# A minibinder interface on a *Kitasatospora* flavodoxin domain-containing protein

Target sequence: MKRQRILVAYGSKHGATAGIAEQIGRTLEEEGFDAAVHPARDVREVEGFDAVILGGSLYAGHWNRDTMRCAHRNAEALSHRPVWLFSSGPVDSSAERHEIPPVPAVAEEMERLHAKGHRTFGGSITAGTPGLVARTLVKHGKGGDFRNAEAIQSWAHQVGEELRADGKA

Starting binder, 87 residues: SSPALRRLESLADRVFRRAWREMINGGSPGAAQELIEEEEREVRRLKRELGEDEFYDRYSEAQDRLREENEEEIAAELAAAIEAAAQ

Modelled complex:
Amino acid sequence: MKRQRILVAYGSKHGATAGIAEQIGRTLEEEGFDAAVHPARDVREVEGFDAVILGGSLYAGHWNRDTMRCAHRNAEALSHRPVWLFSSGPVDSSAERHEIPPVPAVAEEMERLHAKGHRTFGGSITAGTPGLVARTLVKHGKGGDFRNAEAIQSWAHQVGEELRADGKA
Amino acid sequence: SSPALRRLESLADRVFRRAWREMINGGSPGAAQELIEEEEREVRRLKRELGEDEFYDRYSEAQDRLREENEEEIAAELAAAIEAAAQ
Repeated sequence: MKRQRILVAYGSKHGATAGIAEQIGRTLEEEGFDAAVHPARDVREVEGFDAVILGGSLYAGHWNRDTMRCAHRNAEALSHRPVWLFSSGPVDSSAERHEIPPVPAVAEEMERLHAKGHRTFGGSITAGTPGLVARTLVKHGKGGDFRNAEAIQSWAHQVGEELRADGKA
Repeated sequence: SSPALRRLESLADRVFRRAWREMINGGSPGAAQELIEEEEREVRRLKRELGEDEFYDRYSEAQDRLREENEEEIAAELAAAIEAAAQ
């Protein structure tokens, strides 16, 4: 039987969102899907995929530019297949304590693309994160990795379950 | 630059400086910044005038410039605020 083919596209400045996307892809592969993980800037078309997961880091009220461009460039094709969205945001434990709703700009994309769901995951700031502000935070003990691996894995499993249900219809 | 682009840069500056104040006052660093209602209205207006793709490109460029231009000052203020809160 042909495995459903899923694109996981991500936009990231500093690598935390890439790690989230890679874990989503691994979980889907382990569960029998054909997952391809690509930076959003490299995604020209999505017609070859049965479903798409698209995510981005948040900055100043919006997804990063590469994620937004990918969503807009592929809007027609995305609106005609199952789509899930994610955001990488807080550098604290708030995403572990509460589901964080999509920011308004992302909520608009959910409506436009007919997205089936959205999840916000924690971000990370570590010693390897570029930039003086990040280094200052790490130096003063305010850095951390808030990407909850169990939450990412659970969400990816849930997406896979929903995809199997849709494929039977 | 066009009047719409000048308004975009003004919007980006206001959002950036409000986020800066929130980070200094103990907000989450790098967390999603919710826009206030006035800012959301201006975003919608600018998207209509420039188109969404040009808006996002220019807005990202403006935010990147603001961050780069102010990085040293933000880091210094952040360090001072963290140290003051620890006393």

The target site centred on a loop from Tyr59 to His62, with a second loop around Pro90. Its helices offered a largely charged face (Arg65, Arg69, His72, Glu108, Glu109, Arg112) and a nonpolar patch (Leu132, Val133, Leu137). All structures and outcomes here were computed by prediction, not measured, and real binding may differ. Each step modified the incumbent, the best design up to that point.

## Binder helix 4 and its neighbours

After the first step changed Ala32 to Leu, Tyr56 to Asn and Glu83 to Asn, the binder was predicted to bind far more loosely. Its Tyr56 had rested against target His62, Met68 and His72, and its Glu83 had hydrogen-bonded to target His140. The variant could not be placed reliably, leaving the cause unresolved.

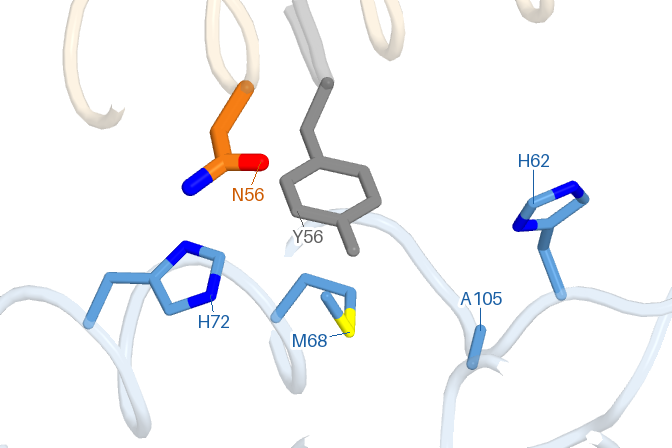
Binder Tyr56 to Asn near target His62, Met68 and His72, with the old side chain gray, the new orange and the target blue. These views use one predicted model apiece and draw its polar contacts as dashes; the text follows the consensus of the predictions, so the two can differ.

Changing Asp57 to Glu, Ala75 to Leu and Glu83 to Asp brought a probable severe impairment, again with no dependable pose. Binder Asp57 had formed a salt bridge with target Arg69, while Ala75 had sat against target Leu132 and Val133.

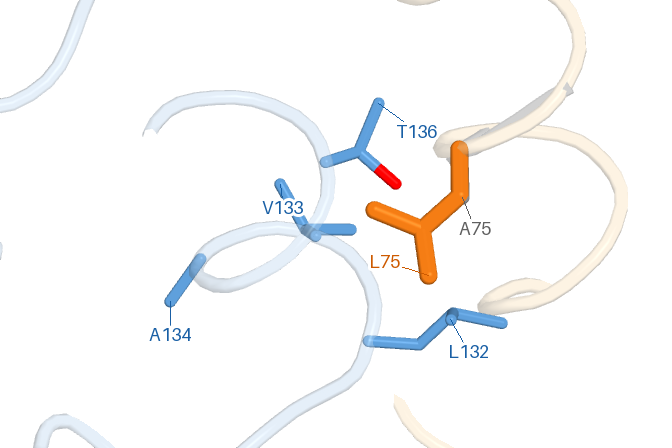
Binder Ala75 to Leu, overlaid on the earlier pose, beside target Leu132 and Val133.

Compared with the incumbent, the binder carrying Val43 to Ser, Phe55 to Tyr and Ala75 to Leu showed a large loss of predicted affinity. Its placement was also uncertain. Binder Val43 and Phe55 had only grazed target His62. Since Leu75 featured in both this step and the previous one, it may have been too bulky for the nonpolar patch, although it was never tried alone.

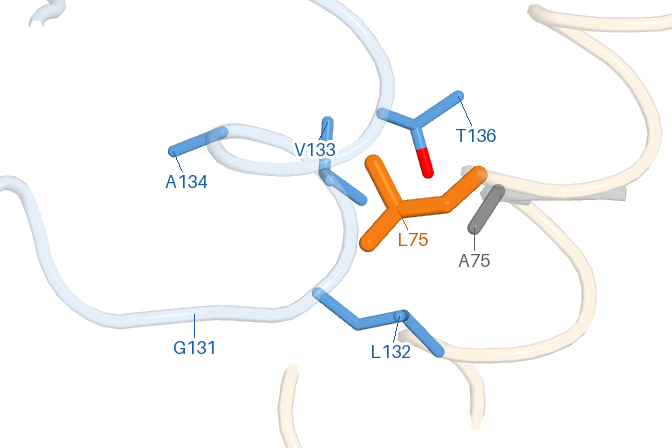
Binder Ala75 to Leu, superimposed on the earlier pose, near target Gly131, Leu132 and Val133.

## Around the target's Tyr59–His62 loop

In the fourth step, Ala19 to Ile with Glu34 to Tyr appeared to improve modelled binding greatly. Neither original residue had made steady contact. Now Ile19, on binder helix 1, lay against target Tyr59 and Ala60, and loop residue Tyr34 covered target Val103. Binder Ala32 also gained a backbone hydrogen bond with target Ala60. Burying more nonpolar surface plausibly helped, though the two contributions could not be separated. This design became the incumbent.

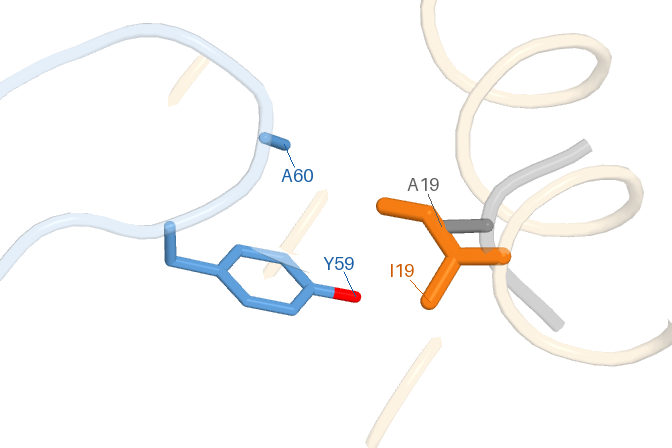
Binder Ala19 to Ile beside target Tyr59 and Ala60.

For predicted binding, Tyr56 to Asp with Glu71 to Met was detrimental. Binder Asp56 scarcely reached the target His62, Met68 and His72 that the ring had covered. Met71 still touched target Leu132 but lacked glutamate's hydrogen bond to its backbone. Either loss could have mattered.

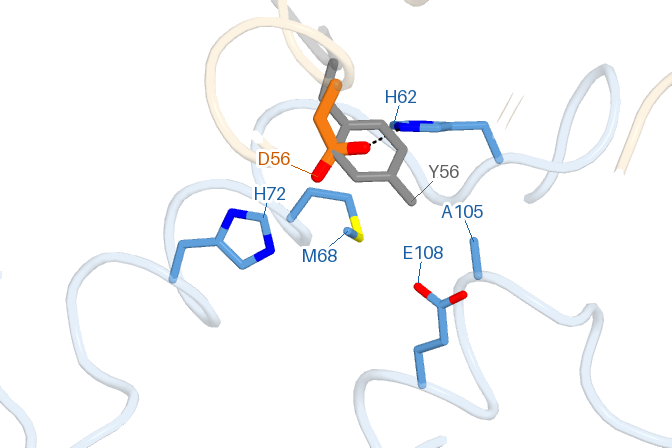
Binder Tyr56 to Asp near target His62, Met68 and His72.

With Glu40 to Gln and Tyr56 to Gly in place, computed binding was about the same as for the incumbent, which was retained. Binder Gln40 stayed against target Pro104, while Gly56 gave up the ring's packing. A new salt bridge from binder Asp57 to target Arg65 may have compensated, but the tyrosine was evidently dispensable here.

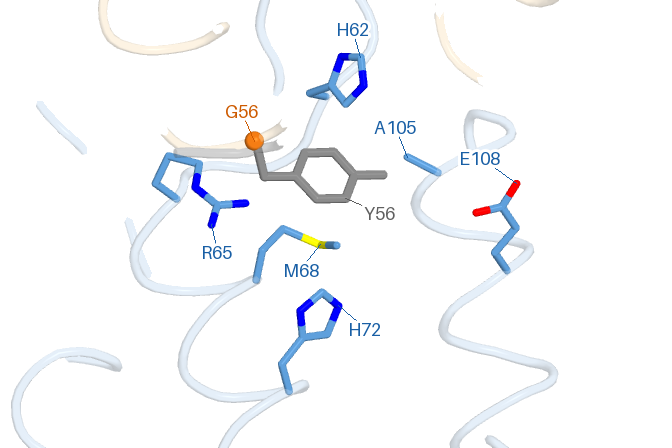
Binder Tyr56 to Gly near target His62, Arg65, Met68 and His72.

After Ile19 to Tyr, Glu52 to Asp and Tyr59 to Glu, the binder likely bound much more loosely. Its Tyr19 no longer packed against target Tyr59, and the shorter Asp52 lost the salt bridge to target Arg112. Binder Glu59 hydrogen-bonded to target His62 but surrendered the ring's packing and its bond to the target Ala60 backbone. Several anchors thus seemed to loosen together.

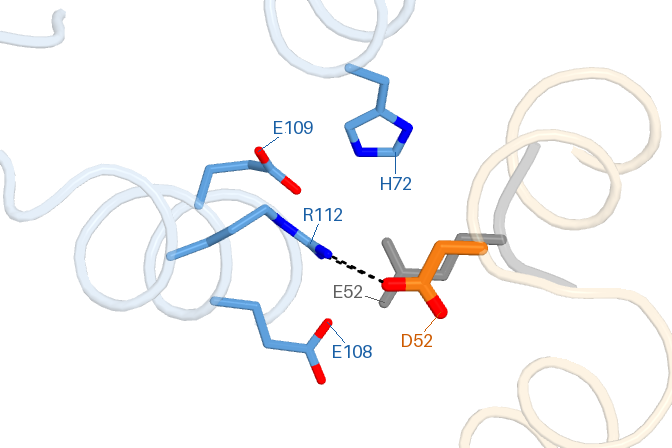
Binder Glu52 to Asp near target His72, Glu108, Glu109 and Arg112.

Phe16 to Met, Leu35 to Met and Ile74 to Leu amounted to a probable large impairment. Binder position 16 remained marginal, and position 74 still met target Val133. However, Met35 lost leucine's close fit against target Ala60 and Gly61, and binder Ala32 lost its backbone bond as Gln33 formed others. The loop may have preferred a compact, branched partner.

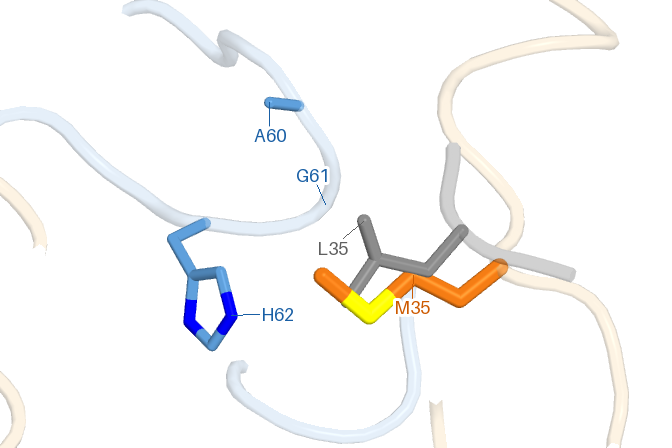
Binder Leu35 to Met beside target Ala60, Gly61 and His62.

## Polar contacts of binder helices 3 and 4

Relative to the incumbent, the binder carrying Gln63 to His and Glu71 to Asp showed no real change in expected affinity and was set aside. Its His63 preserved contact with target Tyr59 and Ala60, and Asp71 hydrogen-bonded to the backbone of target Leu132 and Val133. Unlike methionine, either carboxylate could apparently satisfy this exposed backbone.

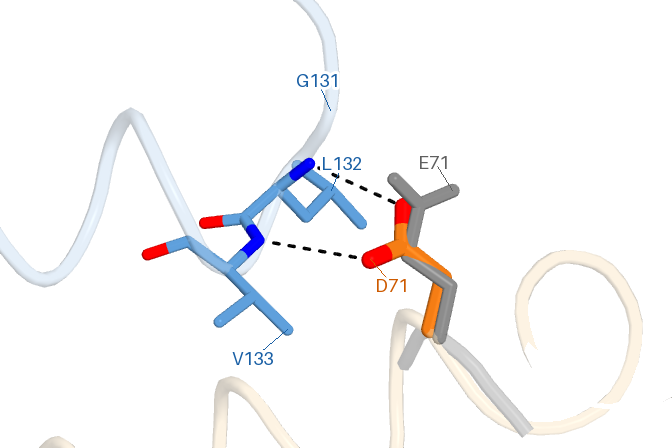
Binder Glu71 to Asp beside target Gly131, Leu132 and Val133.

Lys47 to Glu, Glu52 to Tyr and Glu72 to Thr appeared to have little net effect on modelled binding, so the incumbent stood. Binder Glu47 replaced a salt bridge to target Glu108 with a like-charge pairing, and Thr72 largely withdrew from target Leu132. Binder Tyr52, however, spread over target Met68, Glu108, Glu109 and Arg112, hydrogen-bonding to Glu109 and the Ala105 backbone. Gains and losses may have cancelled.

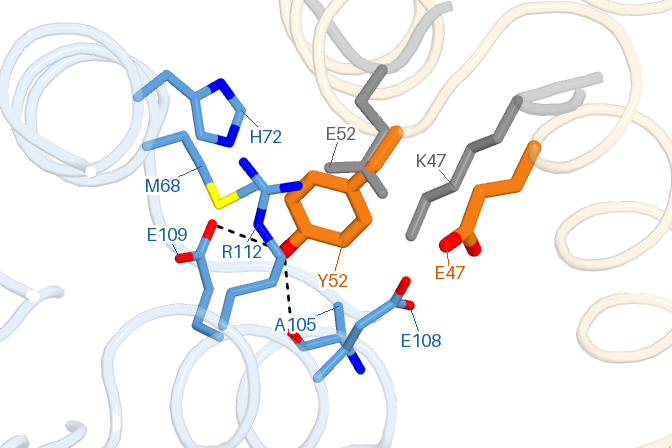
Binder Glu52 to Tyr and Lys47 to Glu near target Met68, Glu108, Glu109 and Arg112.

As far as predicted binding went, Glu40 to His with Glu52 to Leu was unfavourable. Binder His40 kept contact with target Pro104. Leu52 settled against target His72, escaping the nearby glutamates but forfeiting the salt bridge to Arg112. Unlike tyrosine, it offered no polar contact in exchange.

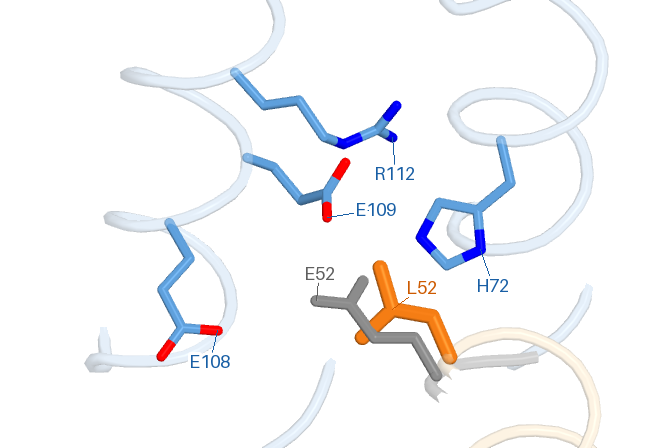
Binder Glu52 to Leu near target His72, Glu109 and Arg112.

## Binder helix 2 and the target's Pro90 loop

With Gln33 to Tyr, Tyr56 to Leu and Tyr59 to Val in place, computed binding was weaker than for the incumbent. Binder Gln33 had lain against target Leu58, Gly89 and Pro90, hydrogen-bonding to the Gly61 and Gly89 backbones. Tyr33 lost both bonds and reached towards target Asp92 and Ile100. Binder Leu56 retained part of the old packing, Val59 lost the bond to target Ala60, and the whole pose shifted.

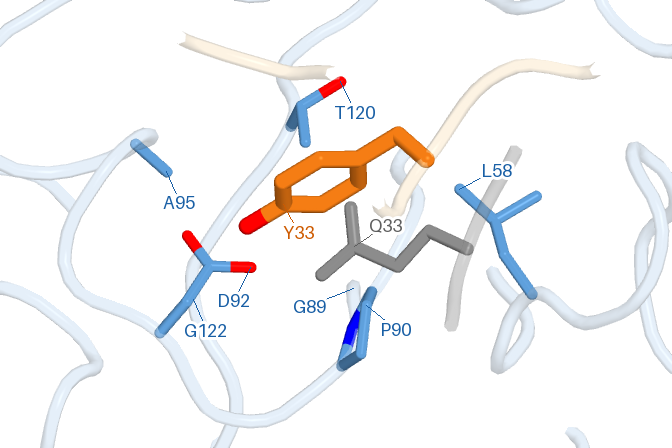
Binder Gln33 to Tyr near target Leu58, Gly89, Pro90 and Asp92.

After Ile19 to Tyr and Gln33 to Phe, the binder was expected to bind less tightly. Its Tyr19 only brushed target Tyr59, while Phe33 kept glutamine's packing partners but neither hydrogen bond. Both rings may have been too large for their sites.

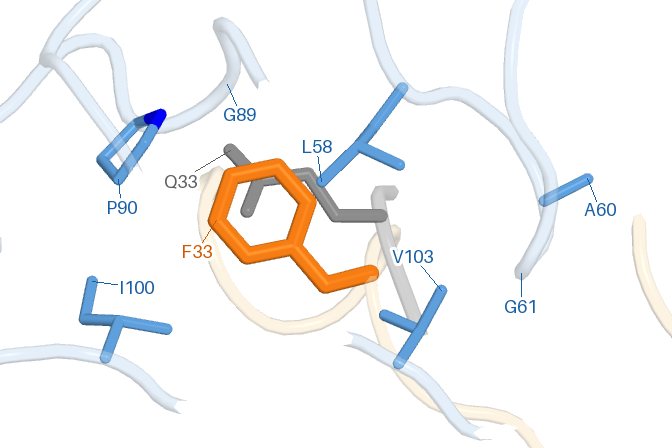
Binder Gln33 to Phe near target Leu58, Gly61, Gly89 and Pro90.

Ala32 to Leu, Gln33 to Leu and Ile82 to Leu gave a probable improvement and were carried forward. Binder Leu33 lost the bond to target Gly89 but kept its packing and the backbone bond with Gly61. Leu32 retained its contacts with target Tyr59 and Ala60, as did Leu82 with target His140 and Lys142. On binder helix 1, Trp20 gained a hydrogen bond to target Tyr59 and contact with Val133, while Met23 reached target Leu137. Better overall seating seemed plausible, with no single change demonstrably responsible.

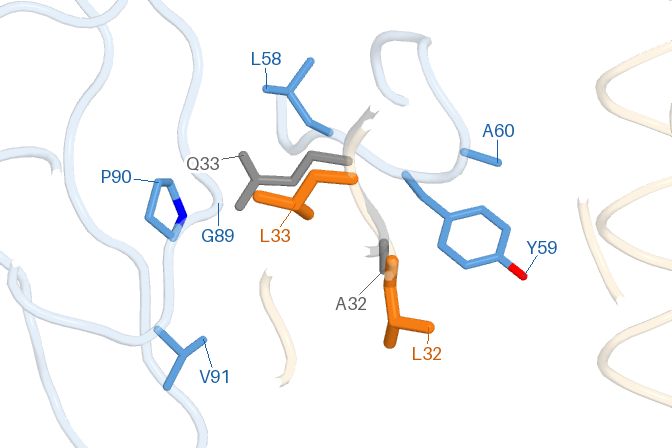
Binder Gln33 to Leu and Ala32 to Leu near target Leu58, Tyr59, Ala60 and Pro90.

Against this new incumbent, the binder carrying Ser28 to Ala, Leu33 to Phe and Glu83 to Gln showed a loss of predicted affinity. Binder positions 28 and 83 had been peripheral. Phe33 kept leucine's contacts, but neighbouring Leu32 came away from target Tyr59, perhaps displaced by the ring.

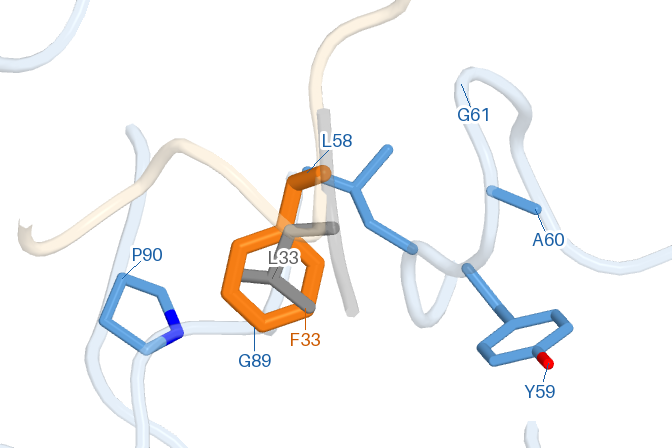
Binder Leu33 to Phe near target Leu58, Tyr59, Gly61 and Pro90.

## What the target asked of a binder

The best design came from step fourteen and added Ile19, Leu32, Leu33, Tyr34 and Leu82 to the starting binder. Its interface was confidently modelled, and its predicted binding was far stronger than at the start.

Final sequence: SSPALRRLESLADRVFRRIWREMINGGSPGALLYLIEEEEREVRRLKRELGEDEFYDRYSEAQDRLREENEEEIAAELAAALEAAAQ

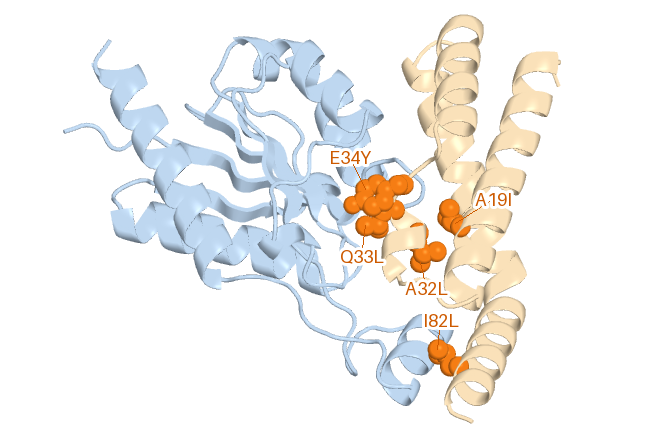
The final complex, with the target pale blue, the binder pale orange and the side chains differing from the start as orange spheres.

The predictions favoured branched aliphatic side chains at binder positions 19, 32, 33 and 35, enclosing the target's Leu58–Gly61 stretch with backbone hydrogen bonds intact. Binder Tyr34 covered target Val103, and binder Tyr59 held target Ala60 and His62. Around the target's nonpolar patch, they favoured a small residue at binder position 75 and a carboxylate at 71, supported by Trp20 and Met23. On the charged face, binder position 52 seemed to need a long polar side chain, glutamate or tyrosine, whereas the ring at 56 was negotiable.

Although every change was tried in combination, the predictions argued against aromatic rings at binder positions 19 and 33, leucine at 75, methionine at 35 or 71, and giving up the binder's Tyr59.